# Side-chain swaps in a minibinder against glycerol-1-phosphatase

Target, a flowering-plant glycerol-1-phosphatase: MFQALPWLSGAPVGWTGTPHTSRPTFPRRNSPQISLSRPPMASSVEAAATARAPRATISHVIFDMDGLLLDTEGFYTKVQEKILARYGKVFDWSLKAKMMGKKATESARIFVDECGLTGLLTPEQFLEERESMLQELFPSCTVLPGVLRLIHHLHANGIPICVATGSHKRHFALKTQNHQEMFALMHHIVMGDDPEVKAGKPSPDIFLAAMRRFEGNVEPSKCLVFEDAPSGVGAAKNAGMYAVMVPDPRLDVSYQKEANQVLSSLLDFKPAEWGLPPFKEE

Starting 90-residue binder: SEPLLSDEELQAMIEELEAMQAELEERMAAGDADMYESEEFNEFIDLLAEYFKQAERLGKQNTEAYKSFEAFFEAMRRDMASAGAGEDGQ

Computed backbone of the complex, before any changes:
Amino acid sequence: MFQALPWLSGAPVGWTGTPHTSRPTFPRRNSPQISLSRPPMASSVEAAATARAPRATISHVIFDMDGLLLDTEGFYTKVQEKILARYGKVFDWSLKAKMMGKKATESARIFVDECGLTGLLTPEQFLEERESMLQELFPSCTVLPGVLRLIHHLHANGIPICVATGSHKRHFALKTQNHQEMFALMHHIVMGDDPEVKAGKPSPDIFLAAMRRFEGNVEPSKCLVFEDAPSGVGAAKNAGMYAVMVPDPRLDVSYQKEANQVLSSLLDFKPAEWGLPPFKEE
Amino acid sequence: SEPLLSDEELQAMIEELEAMQAELEERMAAGDADMYESEEFNEFIDLLAEYFKQAERLGKQNTEAYKSFEAFFEAMRRDMASAGAGEDGQ
């Protein structure tokens, strides 16, 4: 095991408690009958993070990767927009919706057919070009704000950290090739193609697999998960772990309700609120 | 080429989408890992794609309905991308 060495032992005085048990909810469009909407409730996210954040003694940290550590969002959209621009076409919401959740071959057929590219671009050519462009773009992804500071801080204080990513091995390698120093600080990495991961988020499988690979008997209630997406927060909750959510700014606040804490950036994270060693200049 | 939908027809699409969305939200809350591969999800997405097309043809992009469905669509897209269950593009 070639892993980052713990620097100092000693868990900080920690936050304890359980994750919220409320169901994930999304706003309904009918305003007075929206049972779970929070827009009229000022600071409901802030209140949940401030007043009701559980005290936890966190001993282990698990990071999502895409959209949390690395800015990998929008590469597929960017590539597909660029391909269509050659033909004077736009990648509109109707096309985006039609392609969502489809297998790659079906998605490619939809792309070609809906844009009137039959005879100009085959679905197979589209997939080849997209993958080629993604392979060139993935290495260019950047580390999100506050990430390096937090990872170095936790590692320097001997807090075990790992990654749980839905990315498969091939794309993981491309996305991380220019960030290897940061990822070398992780105790281990669980990828989407790991045999122990039977179902994707919001299944807890990936976070439970990540937890089990730490030495000792790690309890879920001692784990803090960093996530950017609702299903990842749900996976942490289903694993019995705590979740800090750092969502994309375009995500409506109604989709953030299940997180134990919501931050607009990891620059705002305060480790002492979770019983972790504080930053020097707290 | 296609006739424009009436306001009543568009409103009916909105109401159907809202009912389907509520069911999907409950499945997400229950931690249903198979939701994104379900027939119910695919039916919702197909209707949503048609709604976006029709609403744009009718100039309804600035309505609360349109913005709400955009927000839900983006939440699902980012959720699927973050989960990494497949290699297919968005």

The binder's third and fourth helices lay against a largely nonpolar target patch formed by Trp93, Ala97 and Met100. The fourth also reached the target's Glu73, Asp248, Pro230, Ser231 and Tyr255. All structures and outcomes were computed by prediction, and none was measured.

## Trial 1: Asn42→Lys

Asn42, in the binder's third helix, grazed target Lys102. Carrying lysine there, the binder was predicted to bind far worse than the starting design, which remained the working design. No reliable pose emerged, and so marginal a contact did not explain the loss.

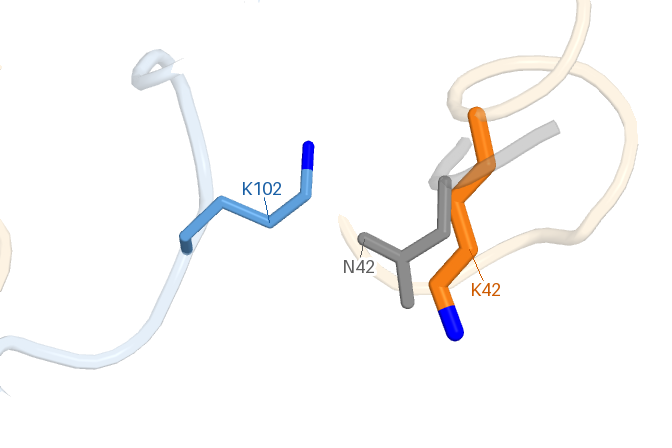
Asn42→Lys beside target Lys102, with the old side chain gray, the new one orange and target residues blue. Only one of the repeated predictions is pictured each time, with dashes for its possible hydrogen bonds; the text goes by what most predictions agree on, which may be fewer bonds.

## Trial 2: Gly89→Tyr

Gly89, in the binder's tail, brushed target Met99 and Arg130. The tyrosine variant was a weaker predicted binder and was dropped. In a shifted pose, Tyr89 hydrogen-bonded to target Gln3 and lay against Gly101, Lys102 and Lys103. These contacts may not have repaid the loss of glycine's flexibility.

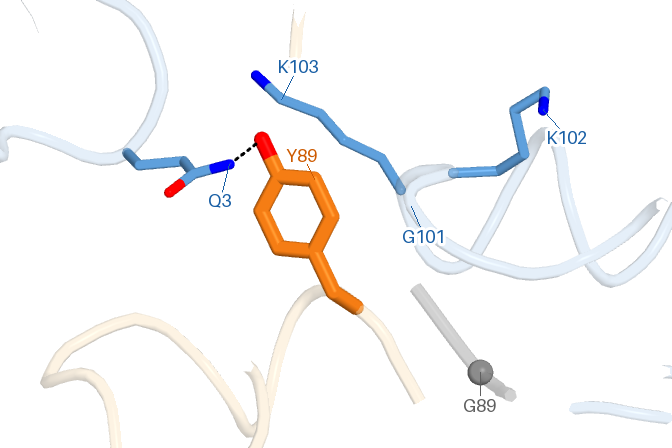
Gly89→Tyr with target Gln3, Gly101, Lys102 and Lys103, the old binder overlaid on the new pose.

## Trial 3: Asp88→Glu

Tail residue Asp88 lightly touched target Tyr76, Lys103, Ala104 and Arg130. The glutamate variant was modelled as a better binder and became the working design. Glu88 only skimmed target Lys102, but the pose moved and binder Ile45 gained contact with target Ala97. The benefit was possibly indirect.

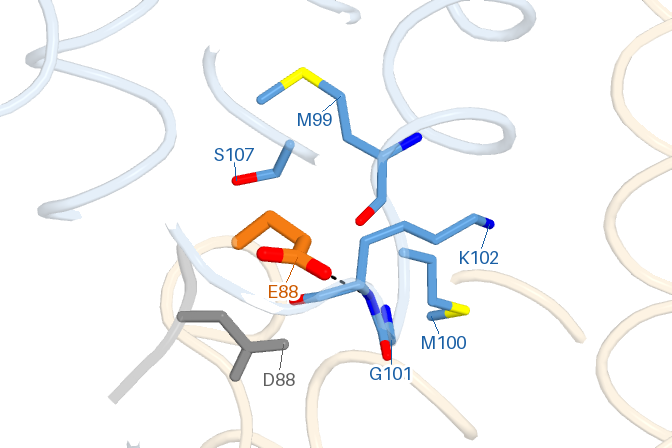
Asp88→Glu near target Met100, Lys102 and Ser107, the old binder overlaid on the new pose.

## Trial 4: Phe52→Leu, Phe73→Leu and Met80→Asp

Binder Phe52 rested on target Trp93 and Ser94, Phe73 on Trp93, Lys96, Ala97 and Met100, and Met80 on Met100. Predicted affinity after these swaps stood far below that of the working design, and they were discarded. No dependable pose was found. Smaller or charged side chains probably covered the nonpolar patch poorly, although this trial could not apportion blame.

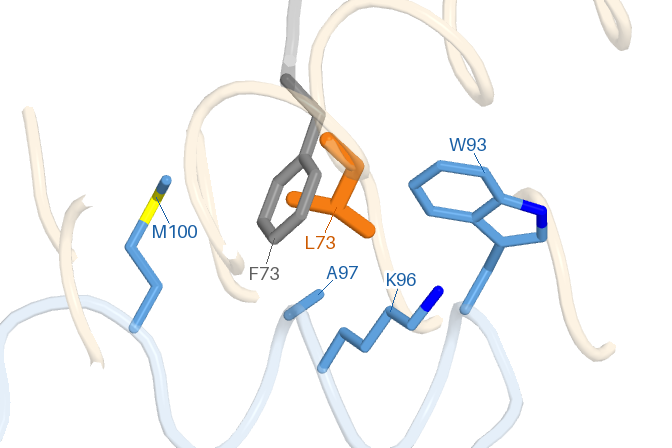
Phe73→Leu with target Trp93, Lys96, Ala97 and Met100, the variant overlaid on the earlier pose.

## Trial 5: Lys53→Glu

Lys53, in the third helix, made glancing contact with target Ser94. Reversing its charge boosted predicted binding, and the swap was kept. The pose adjusted, and Glu53 formed a salt bridge with target Lys98, plausibly turning an unfavorable positive neighborhood into an attraction.

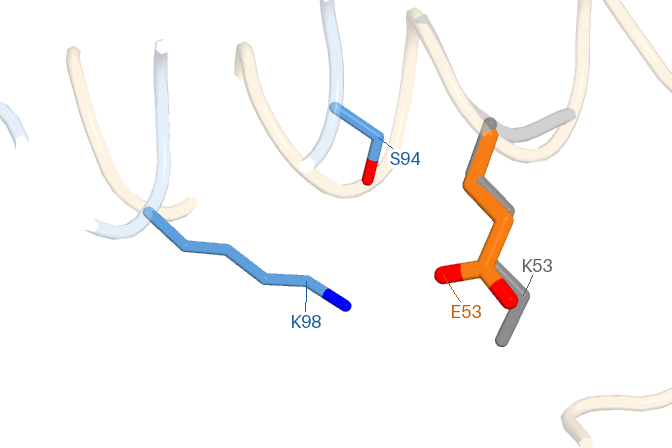
Lys53→Glu with target Ser94 and Lys98.

## Trial 6: Glu64→Val

Glu64, in the fourth helix, had no persistent target contact. With valine, the binder was expected to bind worse, so glutamate stayed. Val64 also lacked a partner, but the pose shifted and broke binder-to-target contacts from Tyr66 to Trp93, Glu87 to Tyr76 and Gln90 to His168. Valine's low helix propensity may have contributed.

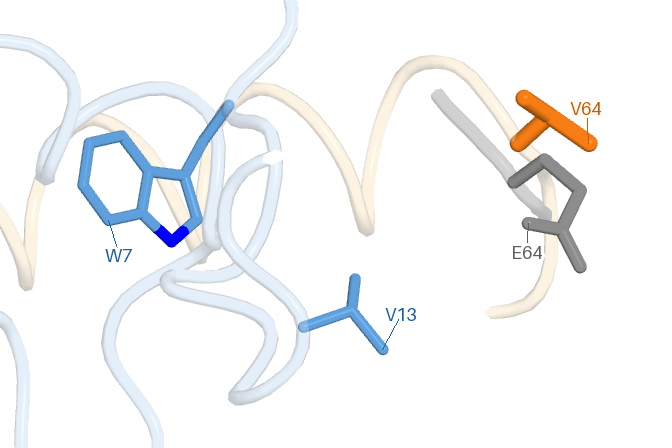
Glu64→Val with target Trp7 and Val13.

## Trial 7: Arg78→Gln

Arg78, in the fourth helix, packed against and formed salt bridges with target Glu73 and Asp248. The glutamine variant was a much weaker predicted binder and was set aside. Gln78 retained only packing on Asp248, and in the altered pose binder Glu87 traded target Arg130 for Lys175. This acidic spot appeared to need a positive charge.

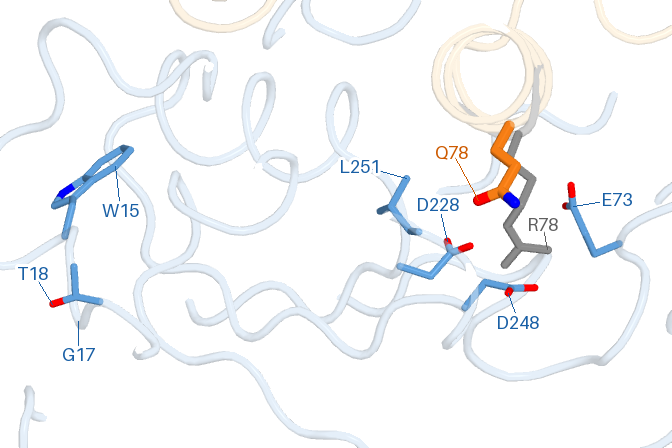
Arg78→Gln with target Glu73, Asp228, Asp248 and Leu251.

## Trial 8: Glu70→Lys

Glu70, in the same helix, lay against target Trp93 and hydrogen-bonded to it. The lysine variant was computed to be a far worse binder and was not kept. Its placement was uncertain. A carboxylate can accept a hydrogen bond from the indole NH whereas lysine cannot, which may account for the loss.

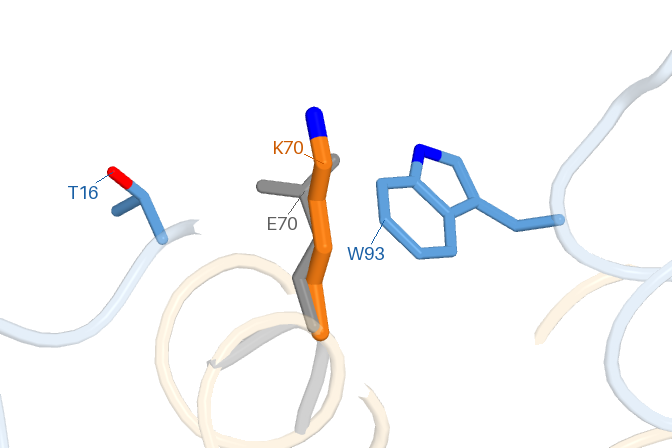
Glu70→Lys with target Thr16 and Trp93, the variant overlaid on the earlier pose.

## Trial 9: Gln21→Ile

Gln21, in the first helix, just reached target Tyr255. Predicted affinity with isoleucine fell far below that of the working design, which was retained. Ile21 had no lasting target contact, and a pose shift separated binder Tyr66 from target Trp93 and binder Gln90 from target His168. The local contacts did not explain so large an effect.

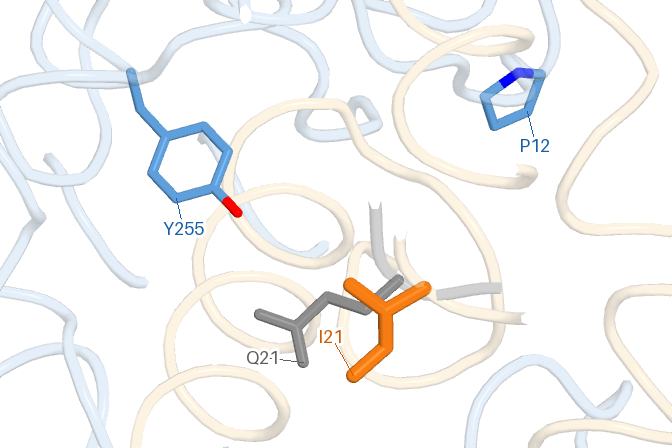
Gln21→Ile with target Pro12 and Tyr255.

## Trial 10: Phe73→Leu

Binder Phe73, which spanned target Trp93, Lys96, Ala97 and Met100, was now changed alone. The swap severely impaired predicted binding and was rejected. No credible pose remained, suggesting that leucine could not fill the space of the broad aromatic ring. This swap could have sufficed for the loss in trial 4.

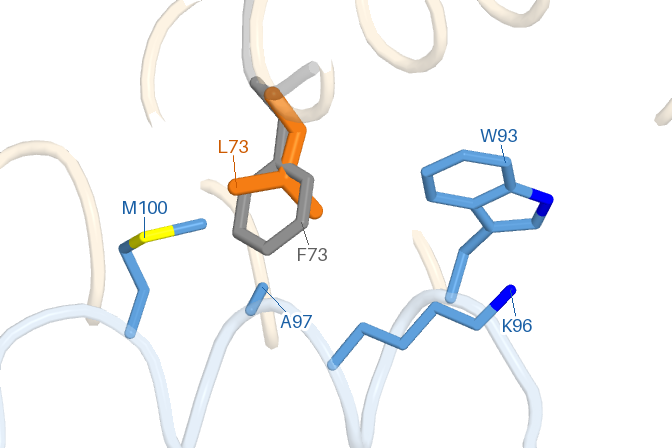
Phe73→Leu with target Trp93, Lys96, Ala97 and Met100.

## Trial 11: Ala85→Leu

Tail residue Ala85 made no consistent target contact. Carrying leucine, the binder was predicted to bind better and became the working design. The pose changed, and Leu85 brushed target Lys201. Contact with that lysine's aliphatic stem may have helped, but was too light to explain the gain fully.

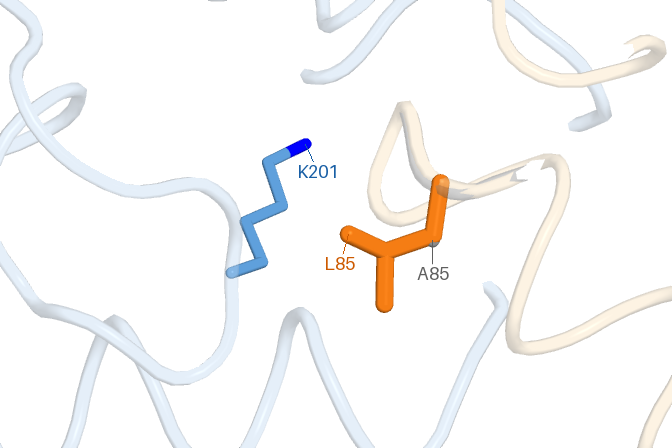
Ala85→Leu with target Lys201.

## Trial 12: Ala75→Leu

Ala75, in the fourth helix, sat against target Tyr255. The leucine variant was about equally effective in prediction and was not adopted. Leu75 additionally reached target Pro230 and Leu251, and the backbone of binder Gly31 hydrogen-bonded to target Asn238. The site seemed to accommodate bulk without rewarding it.

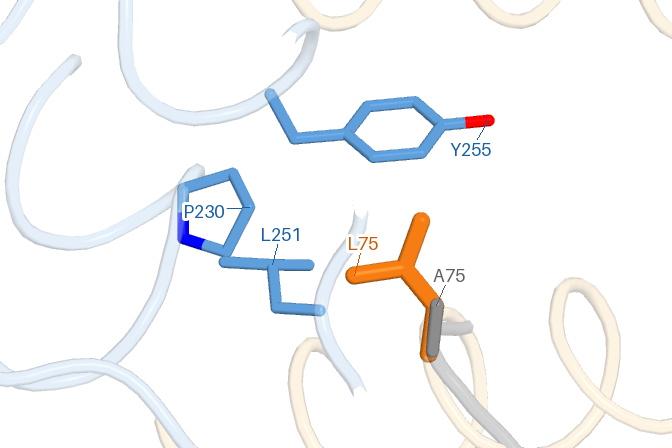
Ala75→Leu with target Pro230, Leu251 and Tyr255.

## Trial 13: Phe73→Met, Ala83→Phe and Glu88→Asp

Binder Phe73 covered the patch around target Trp93, Ala83 touched target Lys201, and Glu88 by now rested on target Tyr76. The combined variant was modelled as a much worse binder and was discarded. Met73 kept the ring's partners, Phe83 met target Pro202, and Asp88 only grazed Tyr76. In the displaced pose, binder Met28, Ala33 and Ala49 lost target Pro230, Pro202 and Ala97, respectively. Ring loss, crowding or the shorter acid could each have contributed.

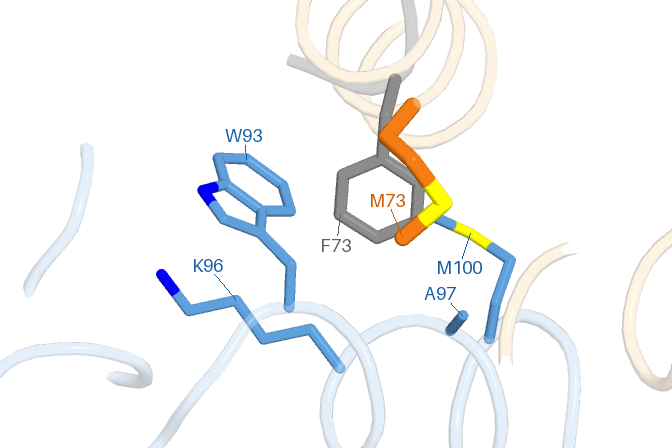
Phe73→Met with target Trp93, Lys96, Ala97 and Met100.

## Trial 14: Asn42→Lys, Tyr66→Phe and Ala71→Val

Binder Tyr66 leaned on target Trp93, while Asn42 and Ala71 had no stable partners. Predicted affinity after the swaps stood above that of the working design, and all were carried forward. Phe66 stayed on Trp93, Val71 grazed target Arg250, Lys42 remained unengaged, and binder Phe52 gained target Ala97. Nonpolar packing may have improved, but no swap could be credited individually. Lys42, so costly in trial 1, was tolerated in this context.

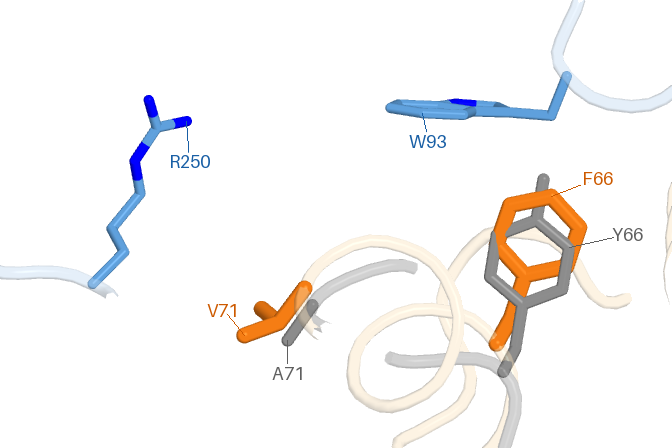
Tyr66→Phe and Ala71→Val with target Trp93 and Arg250.

## Trial 15: Arg77→Ile

Arg77, in the fourth helix, formed a salt bridge with target Glu73 and lay against Met100. Isoleucine sharply impaired predicted binding, so arginine stayed. Ile77 preserved only the Met100 contact, and as the pose moved, binder Arg78 exchanged its bridge to target Glu73 for one to Asp228. Arginine probably suited this position by offering both a nonpolar stem and a charged tip.

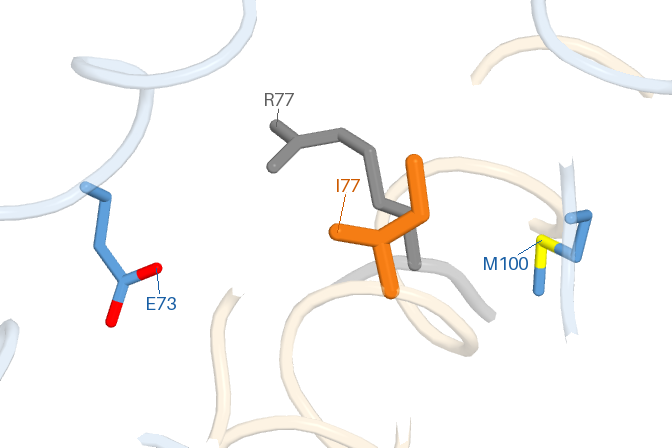
Arg77→Ile with target Glu73 and Met100.

## Trial 16: Ser82→Glu

Ser82, late in the fourth helix, skimmed target Lys201, Glu227 and Ala229. With glutamate, the binder was predicted to bind much like the working design, which was left unchanged. Glu82 packed on target Ala229 and Lys201, forming a salt bridge with the latter, but approached the acidic Asp64, Glu227 and Asp228. Binder Glu53 also lost its bridge to target Lys98. Attraction and repulsion may have cancelled.

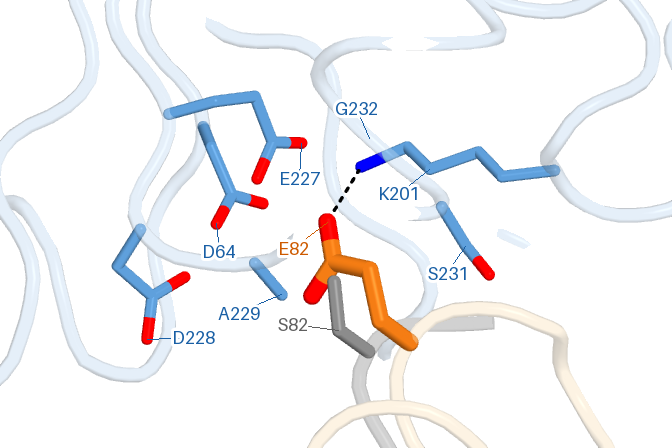
Ser82→Glu with target Asp64, Lys201, Glu227, Asp228 and Ala229.

## Final design

The best design came from trial 14 and carried Asn42→Lys, Lys53→Glu, Tyr66→Phe, Ala71→Val, Ala85→Leu and Asp88→Glu. It was predicted to bind far better than the start, with a confidently modelled interface.

Final sequence: SEPLLSDEELQAMIEELEAMQAELEERMAAGDADMYESEEFKEFIDLLAEYFEQAERLGKQNTEAFKSFEVFFEAMRRDMASAGLGEEGQ

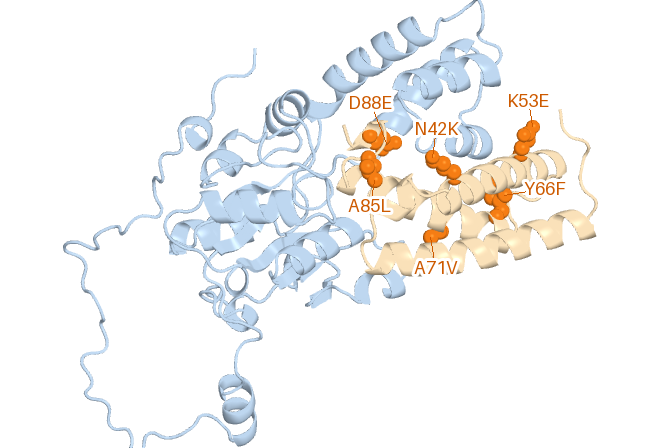
The final complex, with the target pale blue, the binder pale orange and side chains differing from the start as orange spheres.

## What the target wants from a binder

The predictions favored nonpolar coverage of target Trp93, Ala97 and Met100, centered on an aromatic ring at binder position 73. Binder Phe52 and Phe66 flanked Trp93, and Phe41, Ile45, Met76 and Met80 surrounded Met100, although none was tested alone.

Around this patch, they favored complementary polar groups: binder Arg77 and Arg78 facing target Glu73, with Arg78 also reaching Asp248, a hydrogen-bond acceptor at binder position 70 for target Trp93, and an acid at 53 for target Lys98. In the tail, the preferred residues were Leu85, Glu88 and Gly89.

The predictions argued against shrinking binder Phe73, neutralizing either arginine, reversing the charge at 70, or placing β-branched nonpolar residues at helical positions 21 and 64. Added contacts at 75 and 82 brought no predicted gain.